## The starting design

The starting design is an 89-residue helical minibinder against a CARD domain-containing protein from Patella caerulea. All structures here are modeled, so every effect on binding is a prediction rather than a measurement.

Target sequence: MGRMQDGHYDIWRRYCEKLKEDFKGNVDNLVCALFADGIITDEDKAQTEKRQASEGNLKATSYLIDILFFRGNNVLPRIIQVLKRCEHNHWADILDRDVNALLNH

Starting binder sequence: MSPAERRALQDAEFNQVLEKAAEALEKADKEAEEAKRKGASYSTARRHLRDAERYFRQMRRMPAGNTPKGKDFIRIFGLIMDVLREQVA

Here is the predicted structure of the unmutated complex.
Amino acid sequence: MGRMQDGHYDIWRRYCEKLKEDFKGNVDNLVCALFADGIITDEDKAQTEKRQASEGNLKATSYLIDILFFRGNNVLPRIIQVLKRCEHNHWADILDRDVNALLNH
Amino acid sequence: MSPAERRALQDAEFNQVLEKAAEALEKADKEAEEAKRKGASYSTARRHLRDAERYFRQMRRMPAGNTPKGKDFIRIFGLIMDVLREQVA
Repeated sequence: MGRMQDGHYDIWRRYCEKLKEDFKGNVDNLVCALFADGIITDEDKAQTEKRQASEGNLKATSYLIDILFFRGNNVLPRIIQVLKRCEHNHWADILDRDVNALLNH
Repeated sequence: MSPAERRALQDAEFNQVLEKAAEALEKADKEAEEAKRKGASYSTARRHLRDAERYFRQMRRMPAGNTPKGKDFIRIFGLIMDVLREQVA
């Protein structure tokens, strides 16, 4: 369980509030996809689902997006692949562009 | 020392403590998962969690912990600690 590397932190932080709003209607699918790829743990999934049931979609999505800061030094490329597979290509393209910009420096 | 150099030193010190906190939390999480699987005591997980809590309190006192980025890490680390604390209680 590792903190996002600084460049990836800057990218994720830049978009995290918009991601929370945009994915609040899709938290179930996102949780399942992230769990299936091993990005989040069984406990992460359970806690997200618990918050969904007790506090609603936005709170659950906010928790999920927040914990991803601590799910691996190189987790952001893995999240991008999940987004592509789930057909969230707009977000995948935005994030991939910014990650690739780091690699060119 | 310039202001930029002072900020960089403060960030480095905070990151060192954060790394120790994250390491302790990872050990606590691994021990909790093992104990759950075996039906065993959470005592070892609780010891590592107490270590993580000590580093967490230290981070909150550090200058870099009062920056927007430092506050983000402290808040999210606290969320993860709260979940584990409840699990191993």

The binder meets the target with helices 1 and 3. Its Leu18, Phe73, Ile76, Phe77 and Ile80 gather around target Phe70, while its Asn15 and Glu26 hydrogen-bond to the target's N-terminal loop. Along helix 3, Lys69, Asp72, Arg75 and Glu86 form salt bridges with target Asp6, Arg13, Asp66 and Lys50, respectively. This design is the first running best, and each trial mutates whichever design currently holds that place.

## Trial 1: D72F, V83P

D72F with V83P, both in helix 3, is predicted to be very harmful. Asp72 normally bonds to target Tyr9 and Arg13, and Val83 rests on target Glu43, Gln47 and Tyr63. The variant cannot be placed reliably; lost polar bonds or a proline-distorted helix could be responsible.

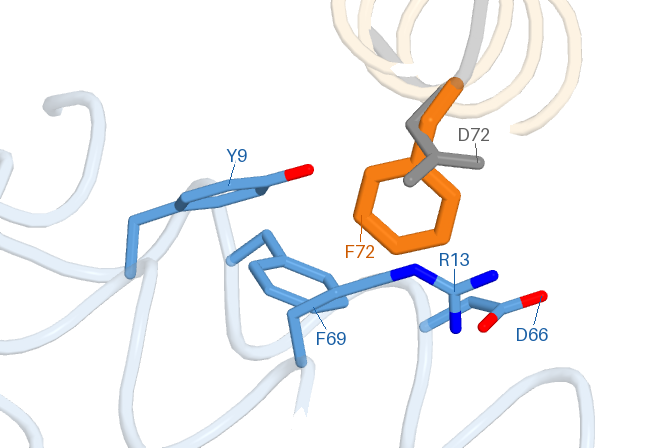
D72F overlaid on the earlier pose, with the old side chain gray, the new one orange, and target Tyr9, Arg13, Asp66 and Phe69 blue. Each close-up shows one of several predicted models, with close polar atoms joined by dashes; the text goes by what most predictions agree on, which may be fewer bonds.

## Trial 2: E26Y, D72L

Pairing E26Y in helix 1 with D72L is predicted to be strongly harmful. The original acids hydrogen-bond to the backbone of target Met1 and to target Tyr9, respectively, and leucine can replace none of Asp72's polar bonds. No dependable complex emerges to show which change matters more.

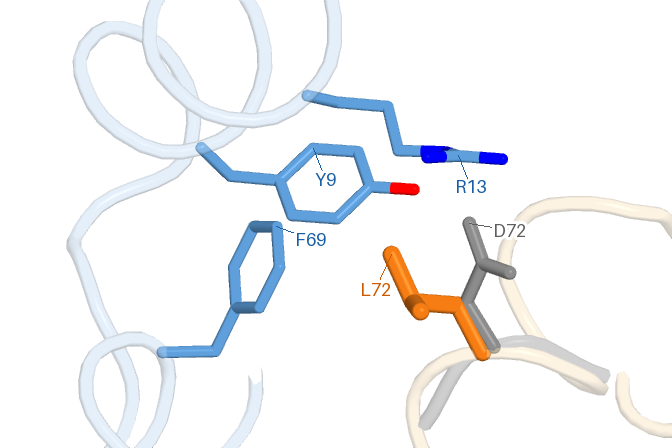
D72L overlaid on the earlier pose, near target Tyr9, Arg13 and Phe69.

## Trial 3: F77D

On its own, F77D in helix 3 is predicted to be very harmful. Phe77 lies against target Phe70, and with aspartate there the binder's placement becomes uncertain. A charge probably fits poorly in this hydrophobic cluster.

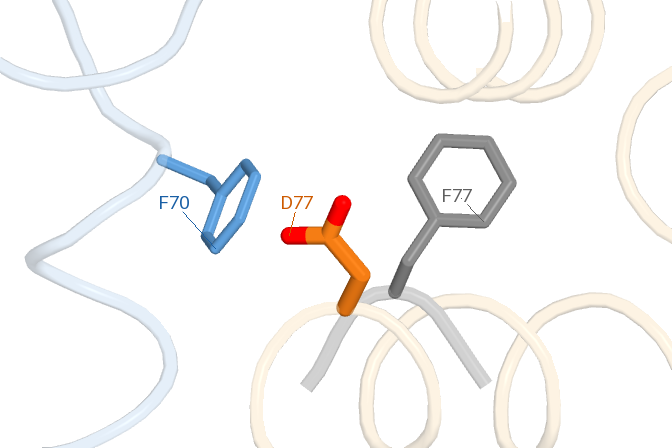
F77D beside target Phe70.

## Trial 4: L18V, D29E

L18V and D29E, both in helix 1, are predicted to be very helpful, and both enter the running best. Val18 keeps leucine's contacts with target Arg3 and Phe70. Asp29 has no stable partner, whereas the longer Glu29 reaches target Arg71 for a salt bridge, despite approaching target Asp44.

Elsewhere, binder Glu19 and Lys36 pair with target Arg3 and Asp42, while binder Asn15 and Glu86 lose their bonds. Glutamate's reach is a plausible cause of the gain, though this trial does not isolate it.

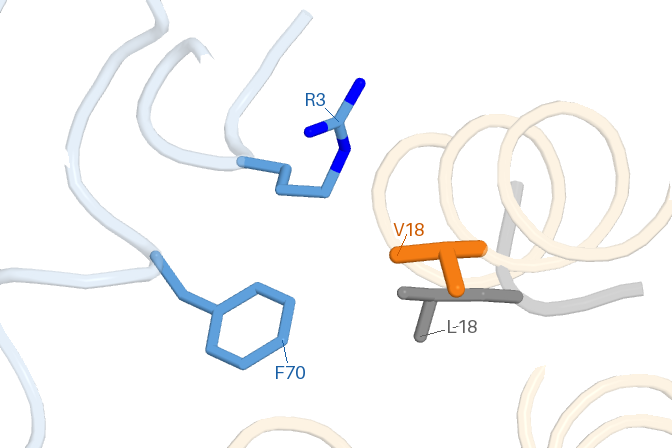
L18V beside target Arg3 and Phe70.

## Trial 5: K36N, V83M

The combination of K36N and V83M is predicted to be highly harmful. Asn36, in helix 1, gives up the salt bridge to target Asp42. Met83 still touches target Glu43 and Gln47, so either the missing charge or the longer side chain may be the cost.

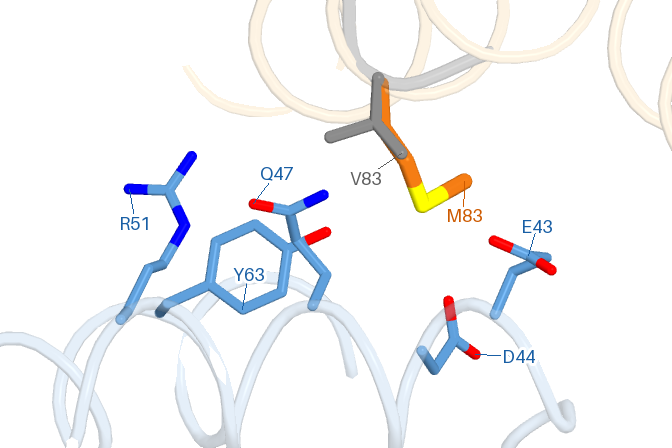
V83M among target Glu43, Gln47 and Tyr63.

## Trial 6: E29Q

E29Q alone is predicted to be very harmful. Gln29 only grazes target Met1 and Arg71, and the salt bridges from binder positions 29 and 36 both disappear. Since glutamine is about glutamate's size, the charge seems to matter, with attraction to target Arg71 outweighing repulsion from target Asp44.

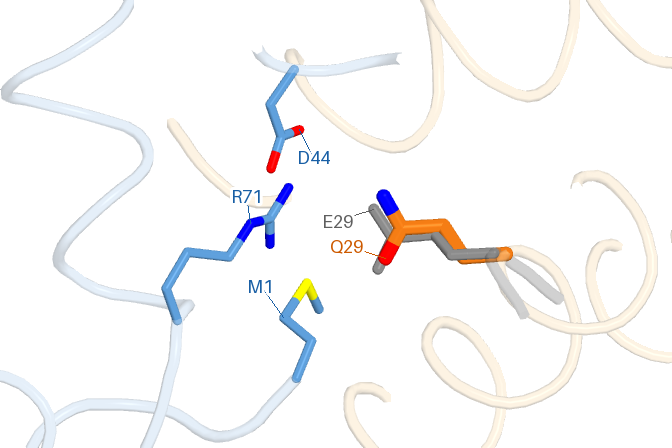
E29Q near target Met1, Asp44 and Arg71.

## Trial 7: F73I

F73I, in helix 3, is predicted to be helpful and is carried forward. The phenylalanine touches target Arg3, Tyr9 and Phe70, while isoleucine settles against target Phe69 instead. Binder Asn15, Ala22 and Lys69 gain contacts with target Asp6, Gly2 and Asp10, although binder Lys36 loses its salt bridge. The smaller side chain may let its neighbors seat better.

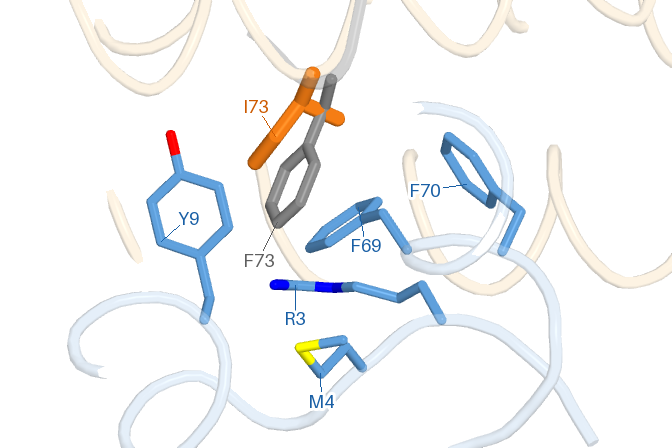
F73I among target Arg3, Tyr9, Phe69 and Phe70.

## Trial 8: V18F, K69N

Together, V18F and K69N are predicted to be strongly harmful. Asn69 hydrogen-bonds to target Tyr9 but forfeits lysine's salt bridges to target Asp6 and Asp10. Phe18 keeps valine's partners, yet nearby Ala22 loses touch with target Gly2 and Phe70, suggesting that the ring props helix 1 away.

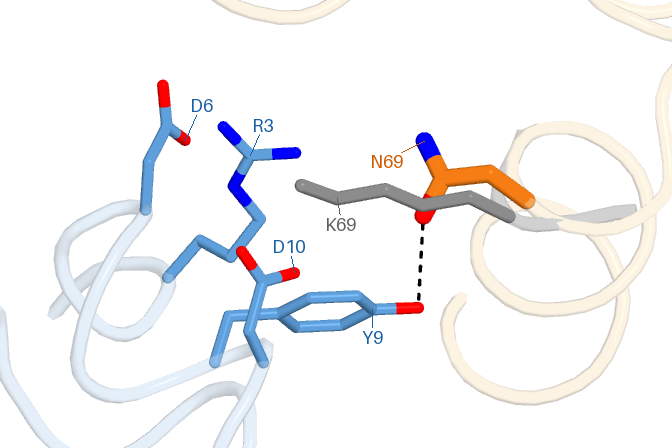
K69N near target Asp6, Tyr9 and Asp10.

## Trial 9: E29D, I76V

Shortening two side chains with E29D and I76V is predicted to be very harmful. Asp29 still pairs with target Arg71, and Val76 keeps target Asp66 and Phe70 while adding Phe69. Binder Asn15 loses its hydrogen bond, but the contacts do not explain so large a drop.

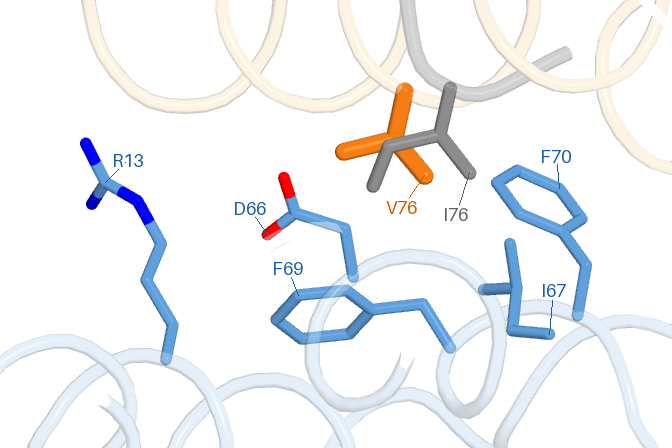
I76V against target Asp66, Phe69 and Phe70.

## Trial 10: A22E, I80M

A22E plus I80M is predicted to be highly harmful. In helix 1, Glu22 trades alanine's contact with target Gly2 for a hydrogen bond to the backbone of target Arg3. Met80 keeps target Phe70 but loses Ile67. The bridge from binder Glu29 to target Arg71 also breaks, perhaps because the longer side chains shift the fit.

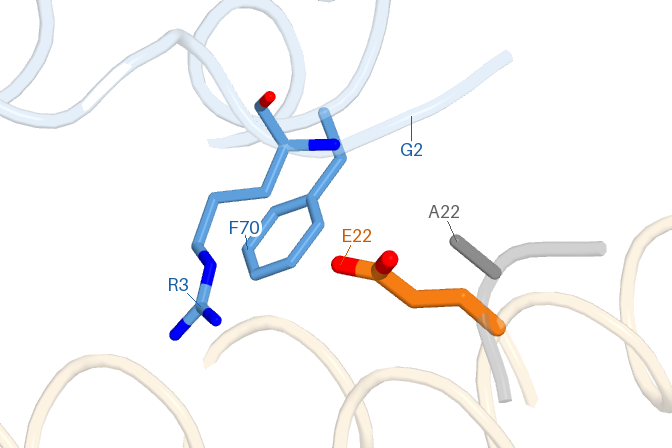
A22E beside target Gly2, Arg3 and Phe70.

## Trial 11: V18L, E19D

V18L with E19D is predicted to be helpful, and the running best takes both. The restored Leu18 touches target Arg3 and Phe70, as valine does. Asp19 retains glutamate's salt bridge to that arginine, though not its packing. Binder Ala22 and Glu26 gain contacts with target Arg3 and Met1, suggesting a closer fit along the loop that neither mutation can claim alone.

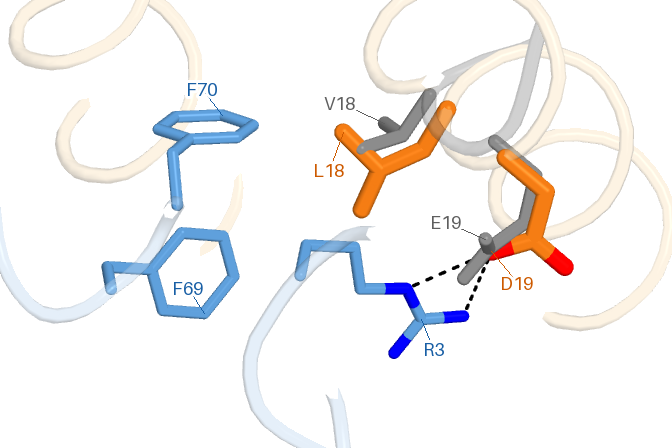
V18L and E19D near target Arg3, Phe69 and Phe70.

## Trial 12: L18Q, I76N

Introducing L18Q and I76N is predicted to be very harmful. Both original side chains press on target Phe70, and the variant has no trustworthy bound arrangement. Two polar amides probably make poor cover for an aromatic ring.

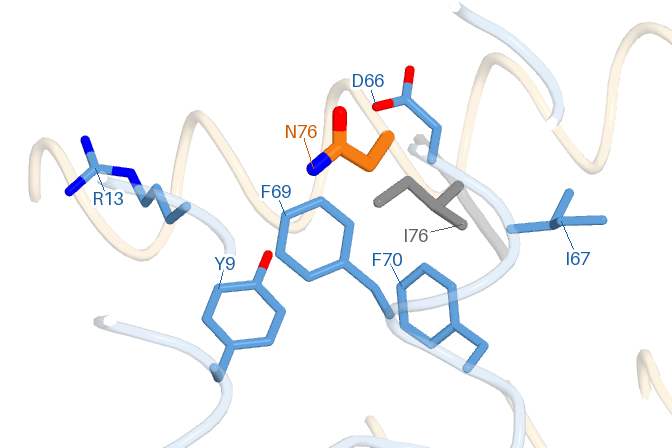
I76N with target Asp66, Ile67, Phe69 and Phe70.

## Trial 13: E29D, F77V

E29D with F77V is predicted to be harmful. This time the shorter acid loses the bridge to target Arg71. Val77 still meets target Phe70, but neighboring Ile80 loses target Ile67. Reduced reach and looser packing may both contribute.

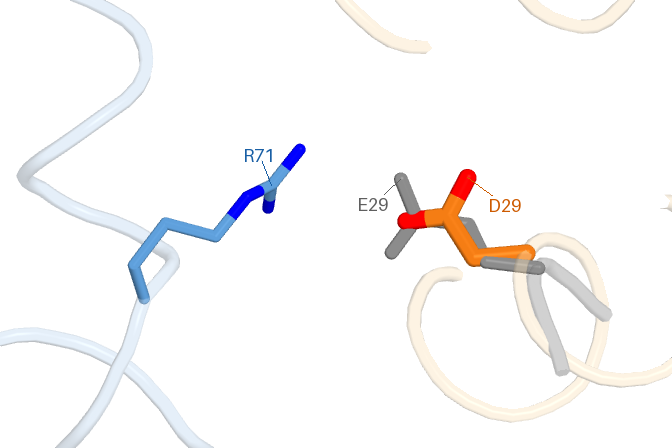
E29D near target Arg71.

## Trial 14: N15S, K69M

N15S and K69M are predicted to be harmless, but bring no gain and are not kept. Ser15 loses the hydrogen bond to target Asp6, and Met69 stays on target Tyr9 without lysine's two salt bridges. Those bridges appear dispensable here, so their loss alone is unlikely to explain trial 8.

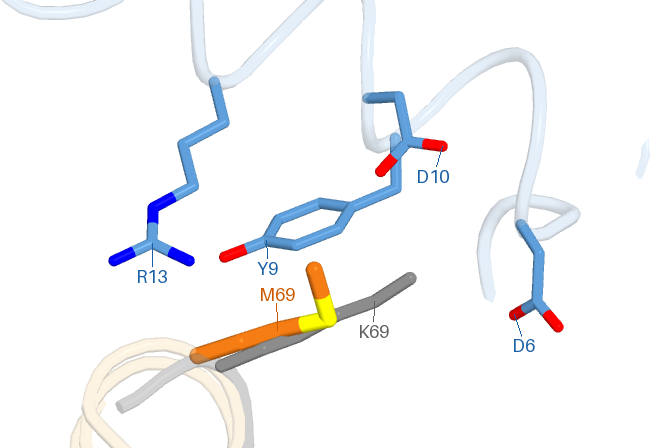
K69M near target Asp6, Tyr9, Asp10 and Arg13.

## Trial 15: L18H, D72A

The pair L18H and D72A is predicted to be strongly harmful. His18 keeps leucine's partners but brings a more polar group to target Phe70. Ala72 scarcely reaches target Tyr9 and Arg13, losing a hydrogen bond and a salt bridge. Either change could account for the decline.

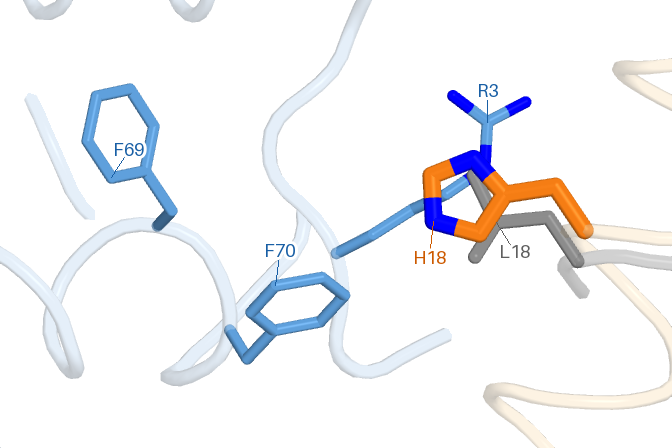
L18H beside target Arg3, Phe69 and Phe70.

## Trial 16: L18Y

By itself, L18Y is predicted to be very harmful. Tyrosine still contacts target Arg3 and Phe70, but binder Ala22 and Ile73 lose target Arg3 and Phe69, respectively. The site seems too tight for a ring, consistent with the variants carrying phenylalanine or histidine there.

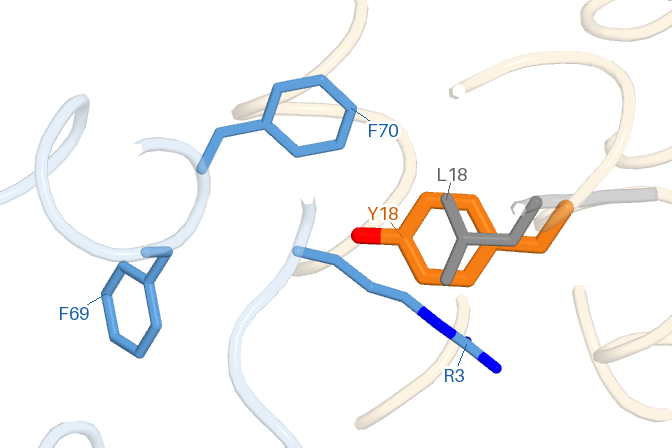
L18Y beside target Arg3, Phe69 and Phe70.

## Trial 17: A22V, E26G

A22V with E26G is predicted to be harmless, leaving the running best unchanged. Gly26 largely lets go of target Met1, while Val22 exchanges target Arg3 for that methionine. Binder Leu25 and Ile80 now touch it too, which may compensate.

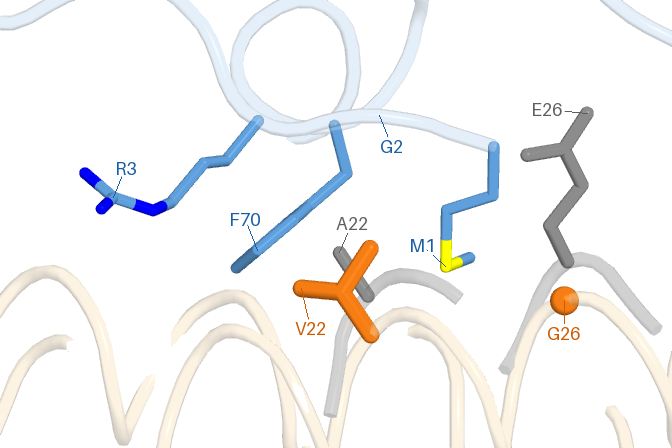
A22V and E26G near target Met1, Gly2, Arg3 and Phe70.

## Trial 18: I76F

The single mutation I76F is predicted to be harmless and is not carried forward. The ring keeps target Asp66 and Phe70 and adds target Tyr9 and Phe69. There appears to be room for bulk here, though the extra contacts bring no predicted advantage.

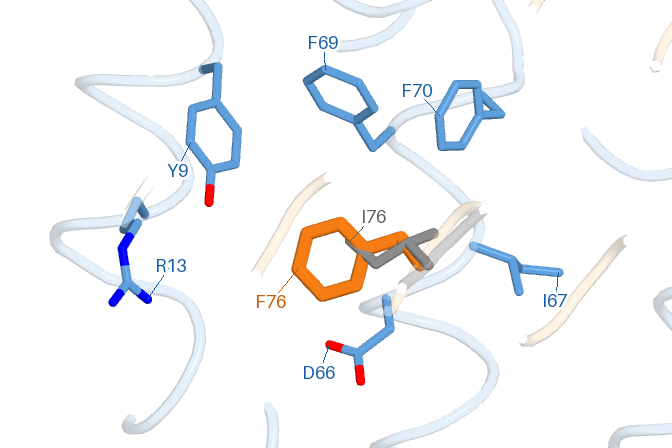
I76F among target Tyr9, Asp66, Phe69 and Phe70.

## Trial 19: D72W, I80Q

Combining D72W and I80Q is predicted to be harmful. Trp72 lies against target Tyr9, Arg13 and Phe69 in place of aspartate's polar bonds. Gln80 keeps isoleucine's partners and hydrogen-bonds to target Arg71. These additions apparently fail to offset the lost charge pair, the polarity beside target Phe70, or both.

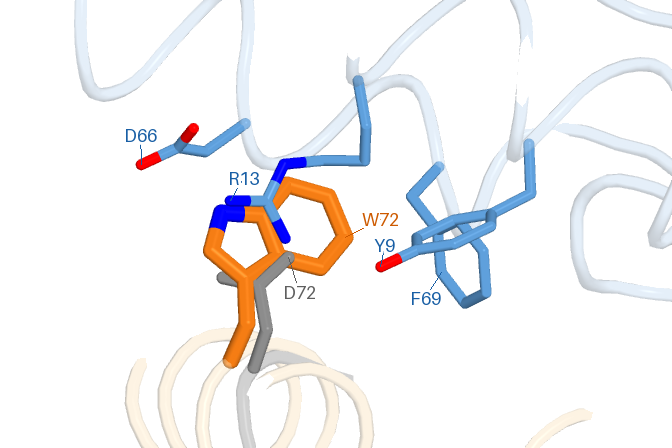
D72W among target Tyr9, Arg13, Asp66 and Phe69.

## The final design

The best design overall comes from trial 11 and differs from the start by E19D, D29E and F73I. Together these are predicted to be very helpful, and the interface is modeled with confidence.

Final binder sequence: MSPAERRALQDAEFNQVLDKAAEALEKAEKEAEEAKRKGASYSTARRHLRDAERYFRQMRRMPAGNTPKGKDIIRIFGLIMDVLREQVA

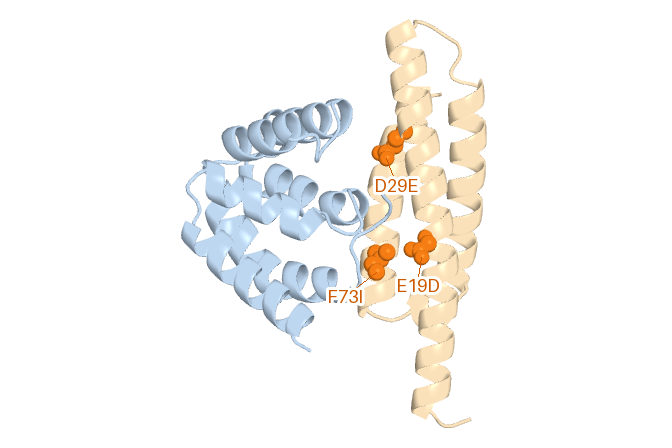
The final complex, with the target pale blue, the binder pale orange, and the side chains changed by E19D, D29E and F73I as orange spheres.

## What this target wants

The predictions favor a hydrophobic collar around target Phe70, built from binder positions 18, 22, 76, 77 and 80. Position 18 suits leucine or valine, 22 a small nonpolar residue, and 76 isoleucine or phenylalanine. Phe77 and Ile80 are best retained, and at nearby position 73 isoleucine is preferred to phenylalanine.

Around this core, the predictions favor acids facing the target's arginines: binder Asp19 toward Arg3, Asp72 toward Arg13 and Tyr9, and Glu29 toward Arg71. The case is clearest for Glu29, the only one tested by a single mutation. Binder positions 15, 26 and 69 look more forgiving, each in one paired change.

The predictions argue against rings at position 18, charged or polar side chains in the collar, and a neutral or shorter residue at 29. Proline within helix 3 is also suspect. Added contacts alone do not ensure better predicted binding.